Fitting a nanobody to the vancomycin high temperature exclusion protein

A protein surface that mixes greasy side chains, charges and exposed backbone poses a difficult chemical problem. A binder must cover the nonpolar parts closely while leaving each buried polar group a partner, whether another residue or water. The vancomycin high temperature exclusion protein from Roseobacteraceae, possibly represented here by a single domain, offered such a surface to a 123-residue nanobody. All structures and outcomes below came from computation, and real binding may differ.

The target sequence was: MKDAVNHGPVALVLGAAVWQGGRASPSLRRRAGHAAQLWLDGKVRAIVVSGGVGLHPPSEAQVMAAICIEAGVPEGAVFREEQATNTWENIERSRALLERIGAREVVIVTDGYHAPRARMMARRMGLEARSDCPRRDYPLTWGMVKLRLREAMAYLYTWSRGFTG

The starting nanobody was: QVKLEESGGGSVQAGGSLRLSCAASGHISSVAVMGWFRQVPGKEREGVARIVLSTGRTWYADSVRDRFTISQDNAKNTVYLQMNSLKLEDTAIYYCTLIQFVNPETADTLFVWGQGTQVTVSS

Computed backbone of the complex, before any changes:
């Protein structure tokens, strides 16, 4: 292998719940931790974390940024988008950050069941998108089946009618 | 310009120990991350351990977490991997790595690989 300046893709991490007391939900922690690993492995050159304030402060982006930095990603490699309230906004509001750092290639980091719709939205906004999602480390439950069915229906709706969050 | 020089590889019986060293030369950022990957021939390389030079924060792959320890000597820009309780499955080529920023405006990074050092664990 040879030394190379990495001009390659940028991770775009989609937010998930922040629990009371500012604690990361398991999903939020997995996503942020995975993105940090991608950077540390040289697979992405920067990380954009996106998500506003949900039921509990602080913003999802702020919590994800802290996780990445604690994992060893330099603060200058982590960019925060803190206003988004849905998947469409995660991508739309992150476009300015992506443009500023010269990236059109994105690696979407979210849960695997959500990735197809997120990729579709990003591509319709003109981004070259793929996904790299954390490994599922929890058993498949009826709740997870419901989430997958809901996401499949949302994917079909988004595909047929244009992008909504 | 950044160069990594690895040493300390070799052969050892299962249950034994080895210590790898990696010295970095050239311009090294205070926020650089150094670490080790390994590769079994025919398989993809995998991360083993990493350390942030400025803070000493570490990570380990699950397969090595309680057996390997990464540490640093910042005065020498050198990291060490102490490998204890070695198993047959630890046999691989071990590569030192360094990651750092080269352009903060674009977030461009430099990812540097060492030449690799063979570690062989026998029964």
């Amino acid at each position: 292998m040879k030394d190379a300046v990495n001009h390659g893709p940028v991770a775009l991490v989609l937010g998930a719940a922040v629990w009371q007391g500012g604690r990361a939900s398991p999903s939020l922690r997995r996503r942020a931790g995975h993105a940090a690993q991608l950077w540390l492995d040289g697979k992405v050159r920067a990380i954009v974390v996106s998500g506003g304030v949900g039921l509990h402060p602080p913003s999802e982006a702020q919590v994800m940024a802290a996780i990445c930095i604690e994992a060893g990603v330099p603060e200058g490699a982590v960019f925060r988008e803190e206003q988004a309230t849905n998947t469409w906004e995660n991508i739309e509001r992150s476009r300015a950050l992506l443009e500023r750092i010269g990236a059109r290639e994105v690696v979407i980091v979210t849960d695997g069941y959500h990735a197809p719709r997120a990729r579709m939205m990003a591509r319709r906004m003109g981004l070259e998108a793929r996904s790299d999602c954390p490994r599922r480390d929890y058993p498949l439950t009826w709740g997870m089946v419901k989430l997958r069915l809901r996401e499949a229906m949302a994917y079909l709706y988004t595909w047929s009618r244009g992008f909504t969050g | 310009q950044v160069k990594l020089e690895e040493s300390g590889g070799g052969s050892v019986q299962a249950g034994g120990s080895l210590r790898l060293s990696c010295a970095a030369s050239g311009h090294i950022s205070s926020v650089a991350v150094m670490g080790w990957f390994r590769q079994v021939p025919g398989k993809e390389r995998e991360g083993v351990a990493r350390i942030v030079l400025s803070t000493g924060r570490t990570w380990y792959a699950d397969s090595v977490r309680d057996r390997f320890t990464i540490s640093q000597d910042n005065a020498k820009n050198t990291v060490y991997l102490q490998m204890n309780s070695l198993k047959l499955e630890d046999t691989a080529i071990y590569y030192c790595t360094l990651i750092q920023f080269v352009n903060p405006e674009t977030a461009d990074t430099l990812f540097v690989w060492g030449q690799g050092t063979q570690v062989t664990v026998s029964s």

Residues were numbered sequentially along each chain, without an antibody numbering scheme. The site centered on the target's helical Trp39, Leu40 and Asp41, flanked by its N-terminal loop and the stretch from Glu70 to Phe79. The nanobody approached with its three binding loops, CDR1, CDR2 and CDR3, and some framework residues. Each variant was made from the current lead, the best design up to that point.

The first variant changed tryptophan 59 to tyrosine in CDR2 and threonine 106 to phenylalanine in CDR3, and was predicted to perform worse than the starting design. Trp59 had rested against the target's Leu40 and Ala71, while Thr106 had formed a backbone hydrogen bond with its Arg45. The variant could not be placed reliably on the target, and either substitution might have been responsible.

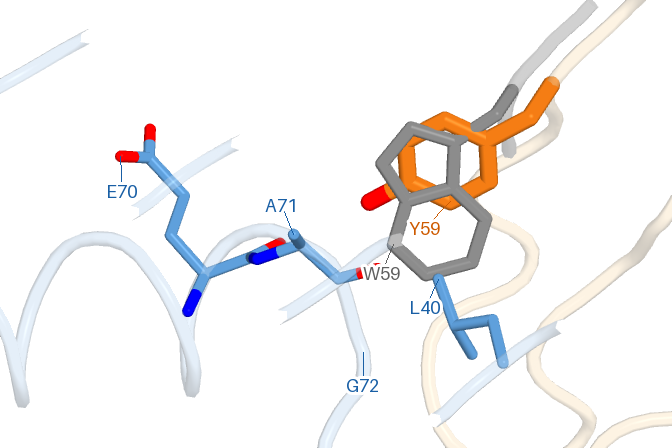
Tryptophan 59 to tyrosine near Leu40, Glu70, Ala71 and Gly72, with the old side chain in gray, the new one in orange and target residues in blue. Throughout, dashed lines are the polar contacts of just the one model drawn; some don't hold up in repeat predictions, and the text doesn't count them.

With threonine 106 changed to alanine and leucine 110 to tyrosine, both in CDR3, the modelled interaction was weakened. Leu110 had only grazed the target's Asp3, Ala4 and Val5. Alanine could in principle keep the backbone bond made by Thr106, but no dependable binding geometry emerged to show whether it did, or whether the tyrosine had room.

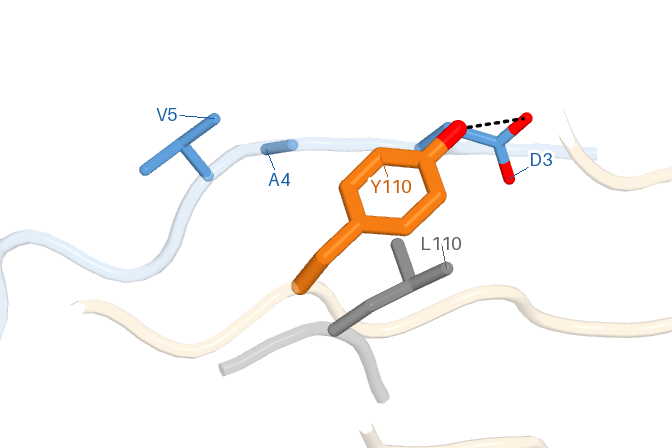
Leucine 110 to tyrosine beside the target's Asp3, Ala4 and Val5.

After threonine 109 was changed to isoleucine in CDR3, the nanobody was expected to bind more readily. The backbone hydrogen bond to the target's Asn6 survived, and the new side chain settled against Asn6, Trp39 and Arg45. Isoleucine branches like threonine but is larger and lacks the hydroxyl, which probably suited the indole of Trp39 and the hydrocarbon stem of Arg45. The binder's Arg50 also gained a hydrogen bond to the target's Gln37. This variant became the current lead.

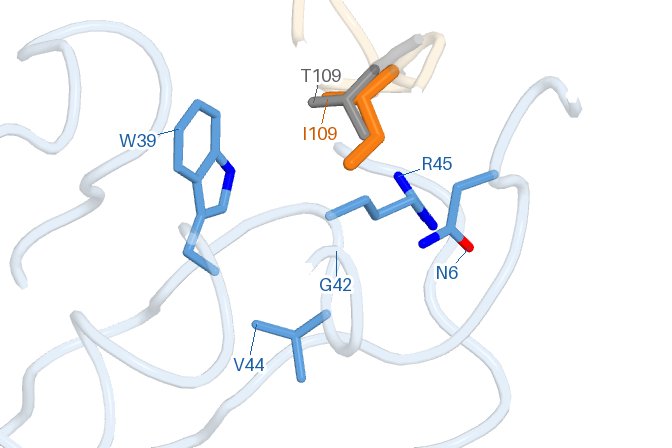
Threonine 109 to isoleucine among the target's Asn6, Trp39, Gly42, Val44 and Arg45.

A variant combining valine 33 to glutamine in CDR1 with arginine 50 to serine in CDR2 was predicted to perform far worse than the current lead. Val33 had lightly brushed the target's Trp39, Leu40 and Gly72. Arg50 had formed a salt bridge with Asp41 and hydrogen bonds to Gln37 and the Leu40 backbone. Serine has neither the charge nor the reach for that role, a plausible reason why the complex became uncertain, although the glutamine may have contributed.

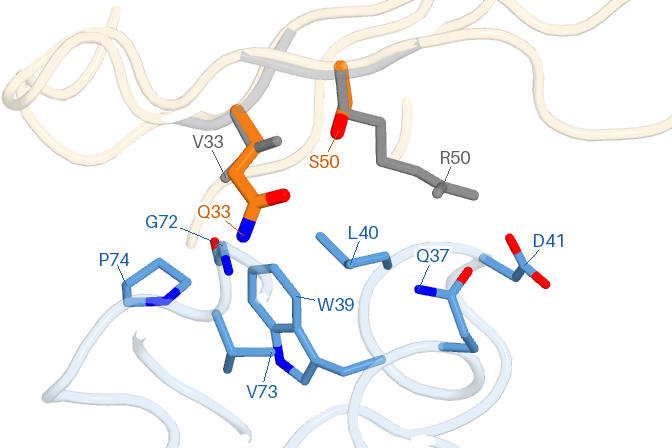
Valine 33 to glutamine and arginine 50 to serine, overlaid on the earlier design's pose near the target's Gln37, Trp39, Leu40, Asp41 and Gly72.

Changing arginine 57 to asparagine in CDR2 and valine 112 to asparagine in CDR3 weakened the computed interaction. Arg57 had lain along the target's Glu70 and hydrogen bonded to its backbone, and Val112 had touched its Asp3. Neither asparagine held a lasting contact, suggesting that one was too short and the other too polar to do the same work.

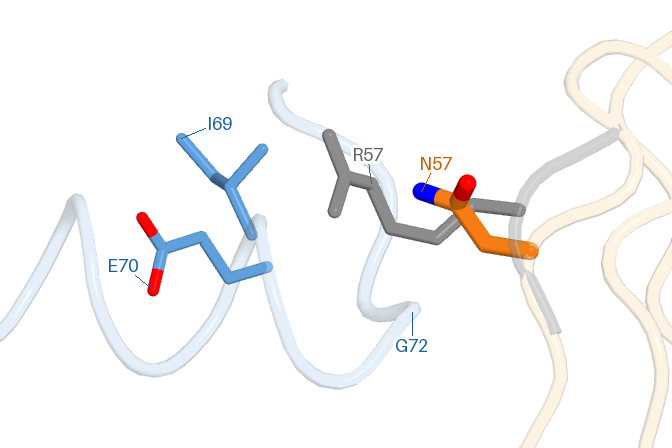
Arginine 57 to asparagine near the target's Ile69, Glu70 and Gly72.

When arginine 57 to asparagine was paired instead with aspartate 108 to leucine in CDR3, the nanobody was expected to bind far less readily. Asp108 had made a hydrogen bond to the target's His7 and a salt bridge with its Arg45, neither of which a leucine side chain can form. Polar links were thus removed from two loops together, and the variant found no convincing position.

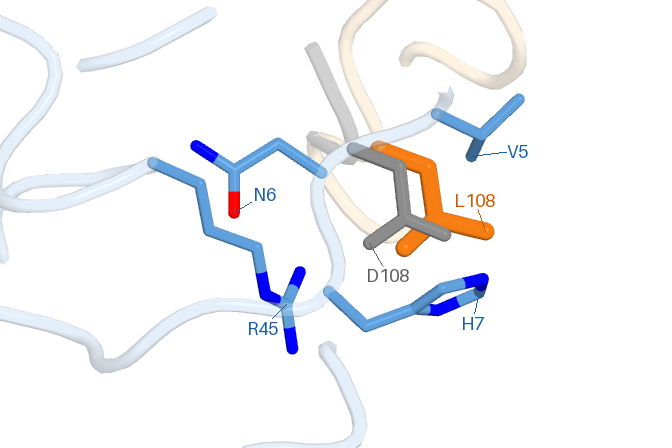
Aspartate 108 to leucine beside the target's Val5, Asn6, His7 and Arg45.

The variant with valine 52 changed to tyrosine in CDR2 performed far worse than the current lead in the prediction. Val52 had sat against the target's Gly72, and its replacement left the arrangement of the two proteins unresolved. A contact with glycine is essentially a contact with backbone, so there may have been little room for an aromatic ring.

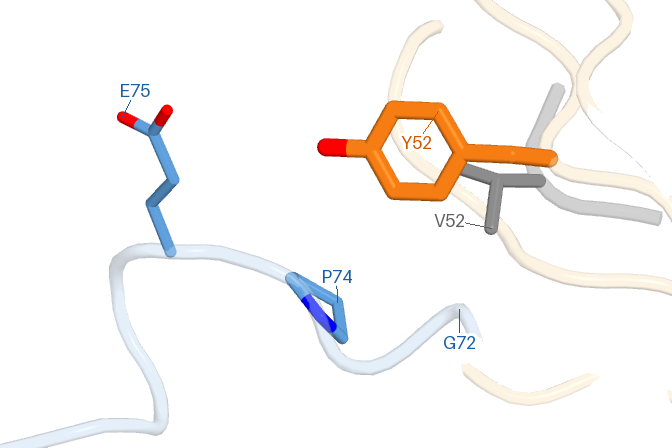
Valine 52 to tyrosine near the target's Gly72, Pro74 and Glu75.

With tryptophan 59 changed to phenylalanine and isoleucine 109 returned to threonine, the modelled interaction was weakened. Trp59 had contacted the target's Gln37 in the current lead, whereas Phe59 lay against Glu70, Ala71 and Gly72. Thr109 kept the backbone bond to Asn6 but gave up the packing against Asn6, Trp39 and Arg45. Undoing the earlier gain could account for the decline, so the effect of phenylalanine remained unclear.

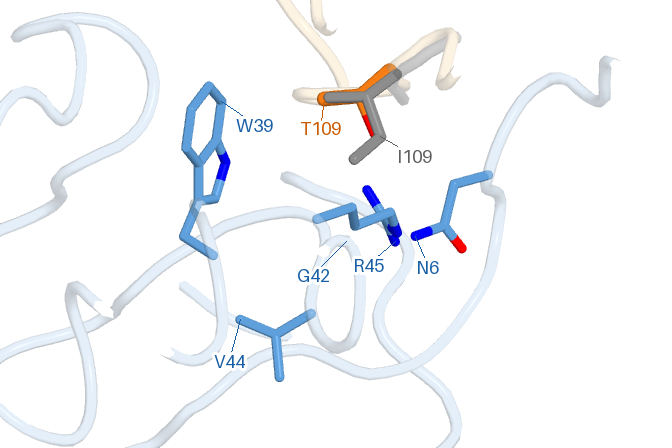
Isoleucine 109 to threonine among the target's Asn6, Trp39, Gly42, Val44 and Arg45.

After isoleucine 99 was changed to tryptophan in CDR3, the nanobody was expected to bind far less readily. Ile99 had leaned on the target's Trp39 at the center of the site, and no trustworthy complex was obtained with the substitution. Both side chains are hydrophobic, so the likelier difficulty was the size and rigidity of the indole.

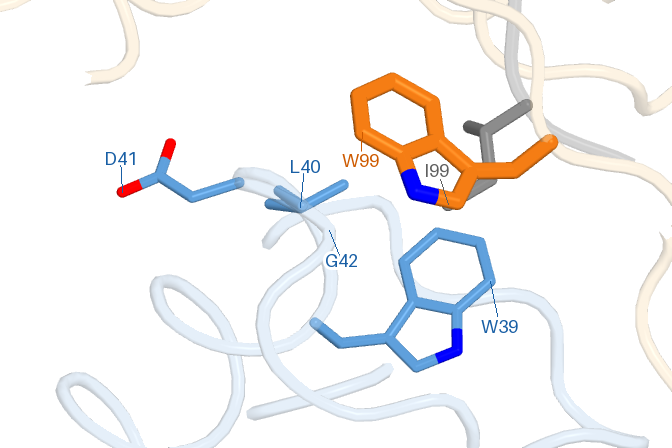
Isoleucine 99 to tryptophan near the target's Trp39, Leu40, Asp41 and Gly42.

A variant with glutamine 100 changed to methionine and phenylalanine 101 to leucine, both in CDR3, was predicted to perform far better and became the current lead. Position 100 made no persistent contact before or after. Phe101 had covered the target's Pro74, Gly76 and Ala77, while Leu101 touched only Gly76 in this model, and the binder's Thr106 lost its contact with the target's Ile101. The contacts did not explain the gain. Leucine may have fitted more easily, or methionine may have favored the loop's shape, but neither was tested alone.

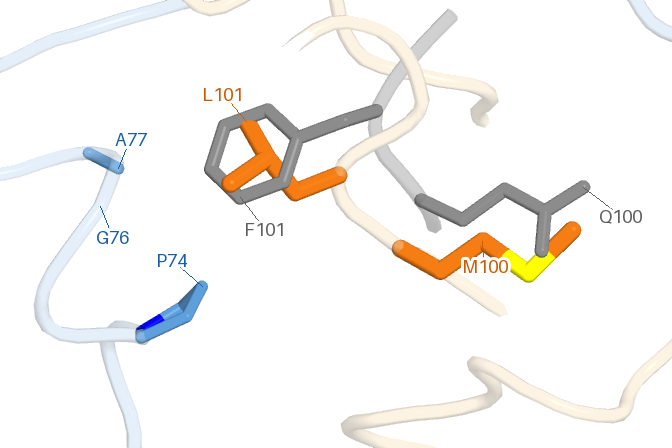
Phenylalanine 101 to leucine and glutamine 100 to methionine, with the target's Pro74, Gly76 and Ala77.

Changing valine 31 to asparagine in CDR1 and aspartate 108 to serine strengthened the computed interaction, and both were carried forward. Asn31 reached the target's Pro74, where valine had made no regular contact. Ser108 exchanged the aspartate's links to Val5, His7 and Arg45 for a hydrogen bond to Asn6. The binder's Ile109 let go of Asn6, and its Val102 of Val5. The salt bridge at position 108 was therefore dispensable in this setting, perhaps because a small neutral group is easier to strip of water, though the credit could not be divided between the substitutions.

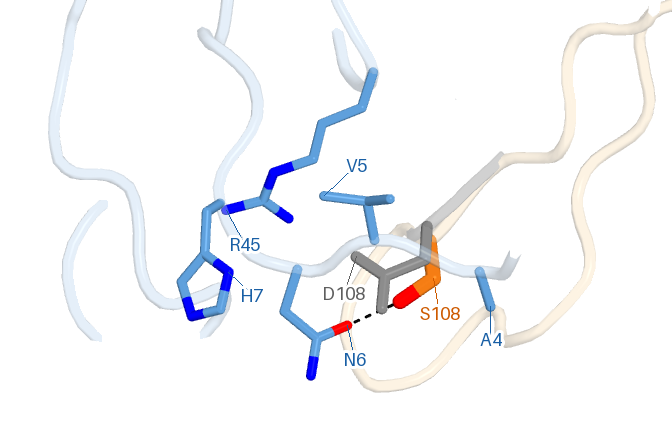
Aspartate 108 to serine beside the target's Ala4, Val5, Asn6, His7 and Arg45.

With leucine 110 changed to alanine and phenylalanine 111 to serine in CDR3, the nanobody was expected to bind less readily. Leu110 had only skimmed the target's Met1 and Asp3, but Phe111 had lain across Asp41 and Gly42. Both smaller residues merely grazed Ala4, and the binder's Arg50 lost its bond to Gln37. Small gains elsewhere apparently failed to make up for these losses.

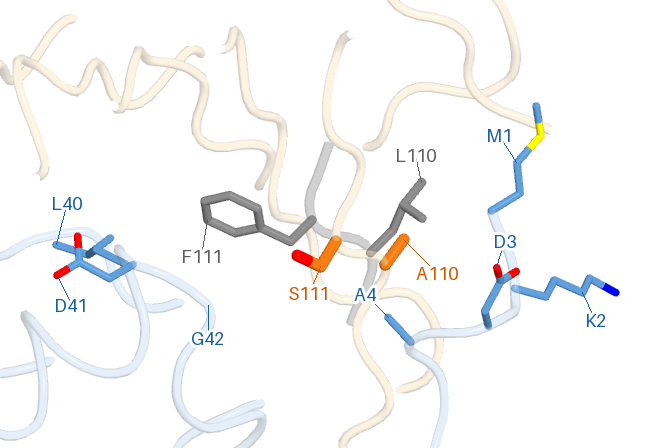
Phenylalanine 111 to serine and leucine 110 to alanine near the target's Met1, Asp3, Ala4, Asp41 and Gly42.

The variant combining leucine 101 to isoleucine with phenylalanine 111 to leucine was predicted to perform far worse than the current lead. Leu101 by then contacted the target's Pro74, Gly76 and Ala77, and isoleucine did the same. Leu111, however, scarcely reached Asp41 and Gly42. This pointed toward the loss of the flat ring, although different branching at position 101 might also have mattered.

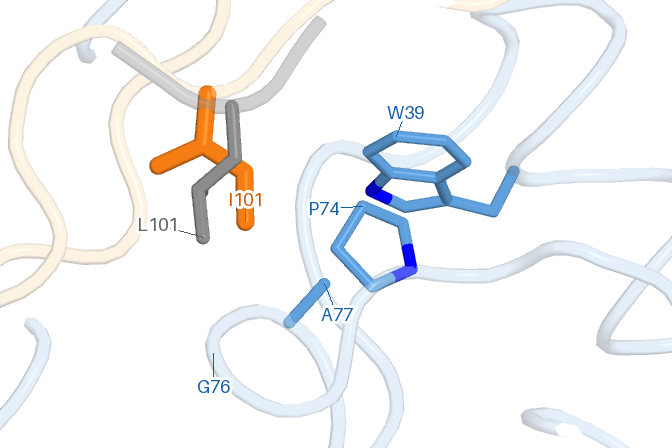
Leucine 101 to isoleucine against the target's Trp39, Pro74, Gly76 and Ala77.

Changing phenylalanine 111 to aspartate on its own greatly weakened the modelled interaction, leaving no well-defined complex. The substitution removed the ring that had covered the target's Asp41 and Gly42 and would have brought a negative charge close to Asp41. Lost packing and charge repulsion probably acted together.

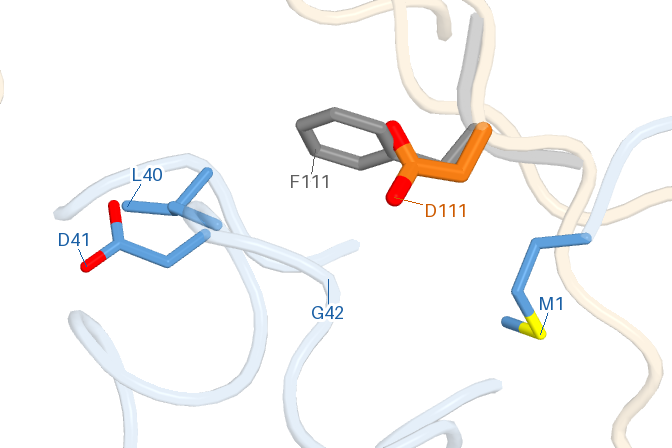
Phenylalanine 111 to aspartate, overlaid on the earlier design's pose near the target's Met1, Leu40, Asp41 and Gly42.

After arginine 50 was changed to asparagine, the nanobody was expected to bind far less readily. Arginine had hydrogen bonded to the target's Gln37, pressed against Leu40 and paired with Asp41. Asparagine made only glancing contact with Gln37 and Leu40, and the nanobody shifted on the target. This isolated substitution suggested that polarity was insufficient without length and positive charge.

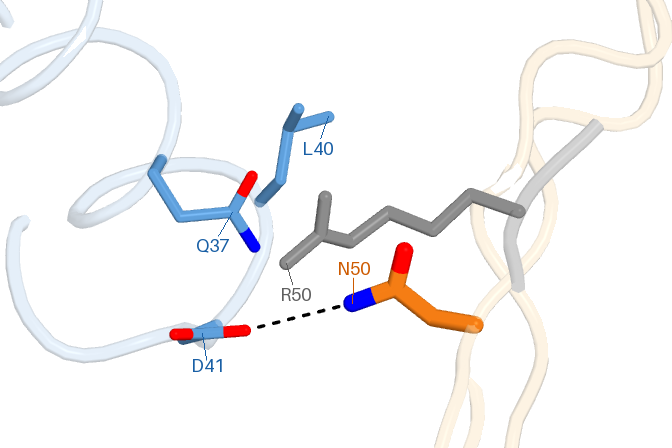
Arginine 50 to asparagine near the target's Gln37, Leu40 and Asp41.

A variant with serine 108 changed to isoleucine and phenylalanine 111 to tyrosine performed far worse than the current lead in the prediction. Ile108 touched the target's Asn6 but lost the hydrogen bond to it. Tyr111 still covered Asp41 and Gly42 and added a hydrogen bond to the Asp41 backbone. The decline echoed the earlier variant with leucine at position 108, hinting that greasy residues suited it poorly, but neither case isolated that position.

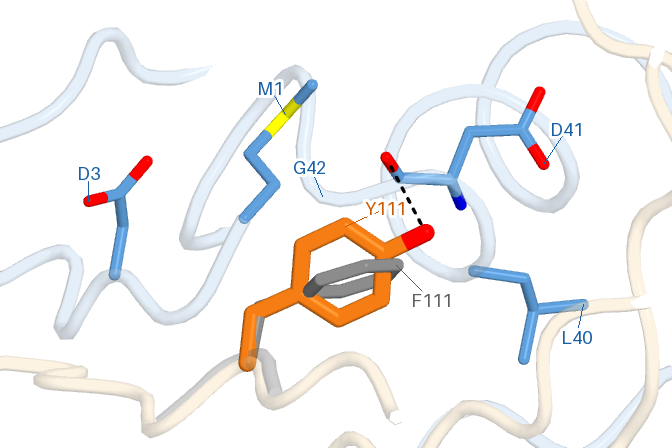
Phenylalanine 111 to tyrosine near the target's Met1, Asp3, Leu40, Asp41 and Gly42.

With isoleucine 99 changed to tyrosine, the computed interaction was greatly weakened. Tyrosine extended the original contact with the target's Trp39 to Leu40 and Gly42, and hydrogen bonded to the backbone of Trp39 and Leu40. Its neighbors rearranged, however: the binder's Val33 left Leu40, Phe37 left Asp41, and Arg50 traded its bond to Gln37 for one to the Leu40 backbone. As with tryptophan, a large ring seemed to crowd the center of the interface, at a cost that new bonds did not repay.

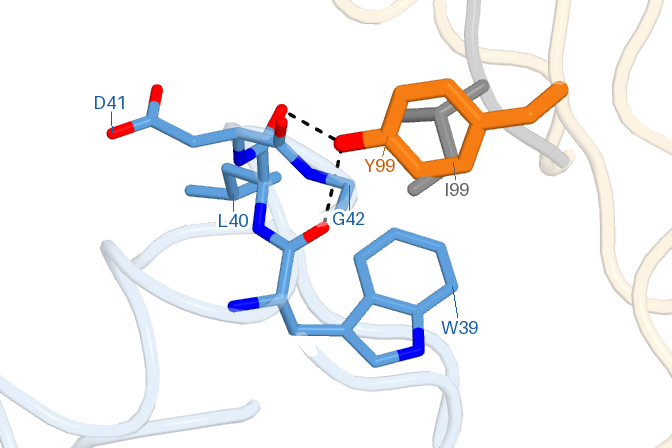
Isoleucine 99 to tyrosine near the target's Trp39, Leu40, Asp41 and Gly42.

The best design overall carried valine 31 to asparagine, glutamine 100 to methionine, phenylalanine 101 to leucine, aspartate 108 to serine and threonine 109 to isoleucine. It was predicted to perform far better than the starting nanobody, and its interface was modelled with confidence.

Its sequence was: QVKLEESGGGSVQAGGSLRLSCAASGHISSNAVMGWFRQVPGKEREGVARIVLSTGRTWYADSVRDRFTISQDNAKNTVYLQMNSLKLEDTAIYYCTLIMLVNPETASILFVWGQGTQVTVSS

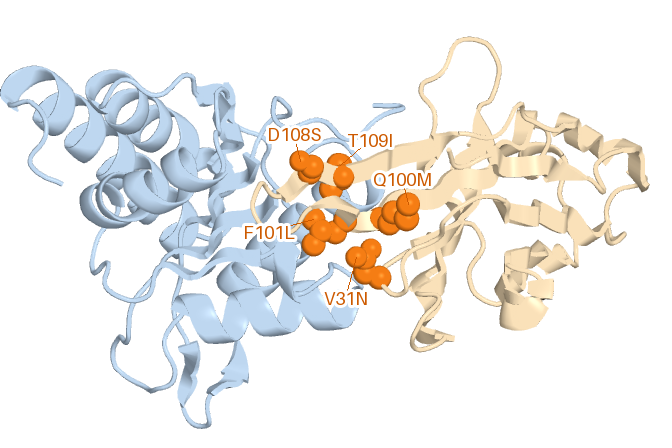
The whole final complex, with the target in pale blue, the nanobody in pale orange and side chains that differ from the start as orange spheres.

The predictions favored a binder built around the target's Trp39, Leu40, Asp41 and Gly42. Branched aliphatic side chains suited Trp39, with the binder's Ile99 and Ile109 both against it and Ile109 also reaching Arg45. The binder's long, positive Arg50 engaged Gln37, Leu40 and Asp41, and its uncharged, flat Phe111 covered Asp41 and Gly42, supported by Val33 on Leu40 and framework Phe37 on Asp41.

At the edges, where the evidence came from paired substitutions, the predictions favored Asn31 and Leu101 near the target's Pro74, Met100 within CDR3, a small polar Ser108 at the target's Asn6, and Arg57 along its Glu70. They disfavored large aromatic rings at binder positions 52 and 99, a short neutral residue at 50, a negative charge at 111 and, less certainly, greasy side chains at 108. Added hydrogen bonds did not guarantee a better predicted design, and preserving the fit around the central residues appeared to matter more.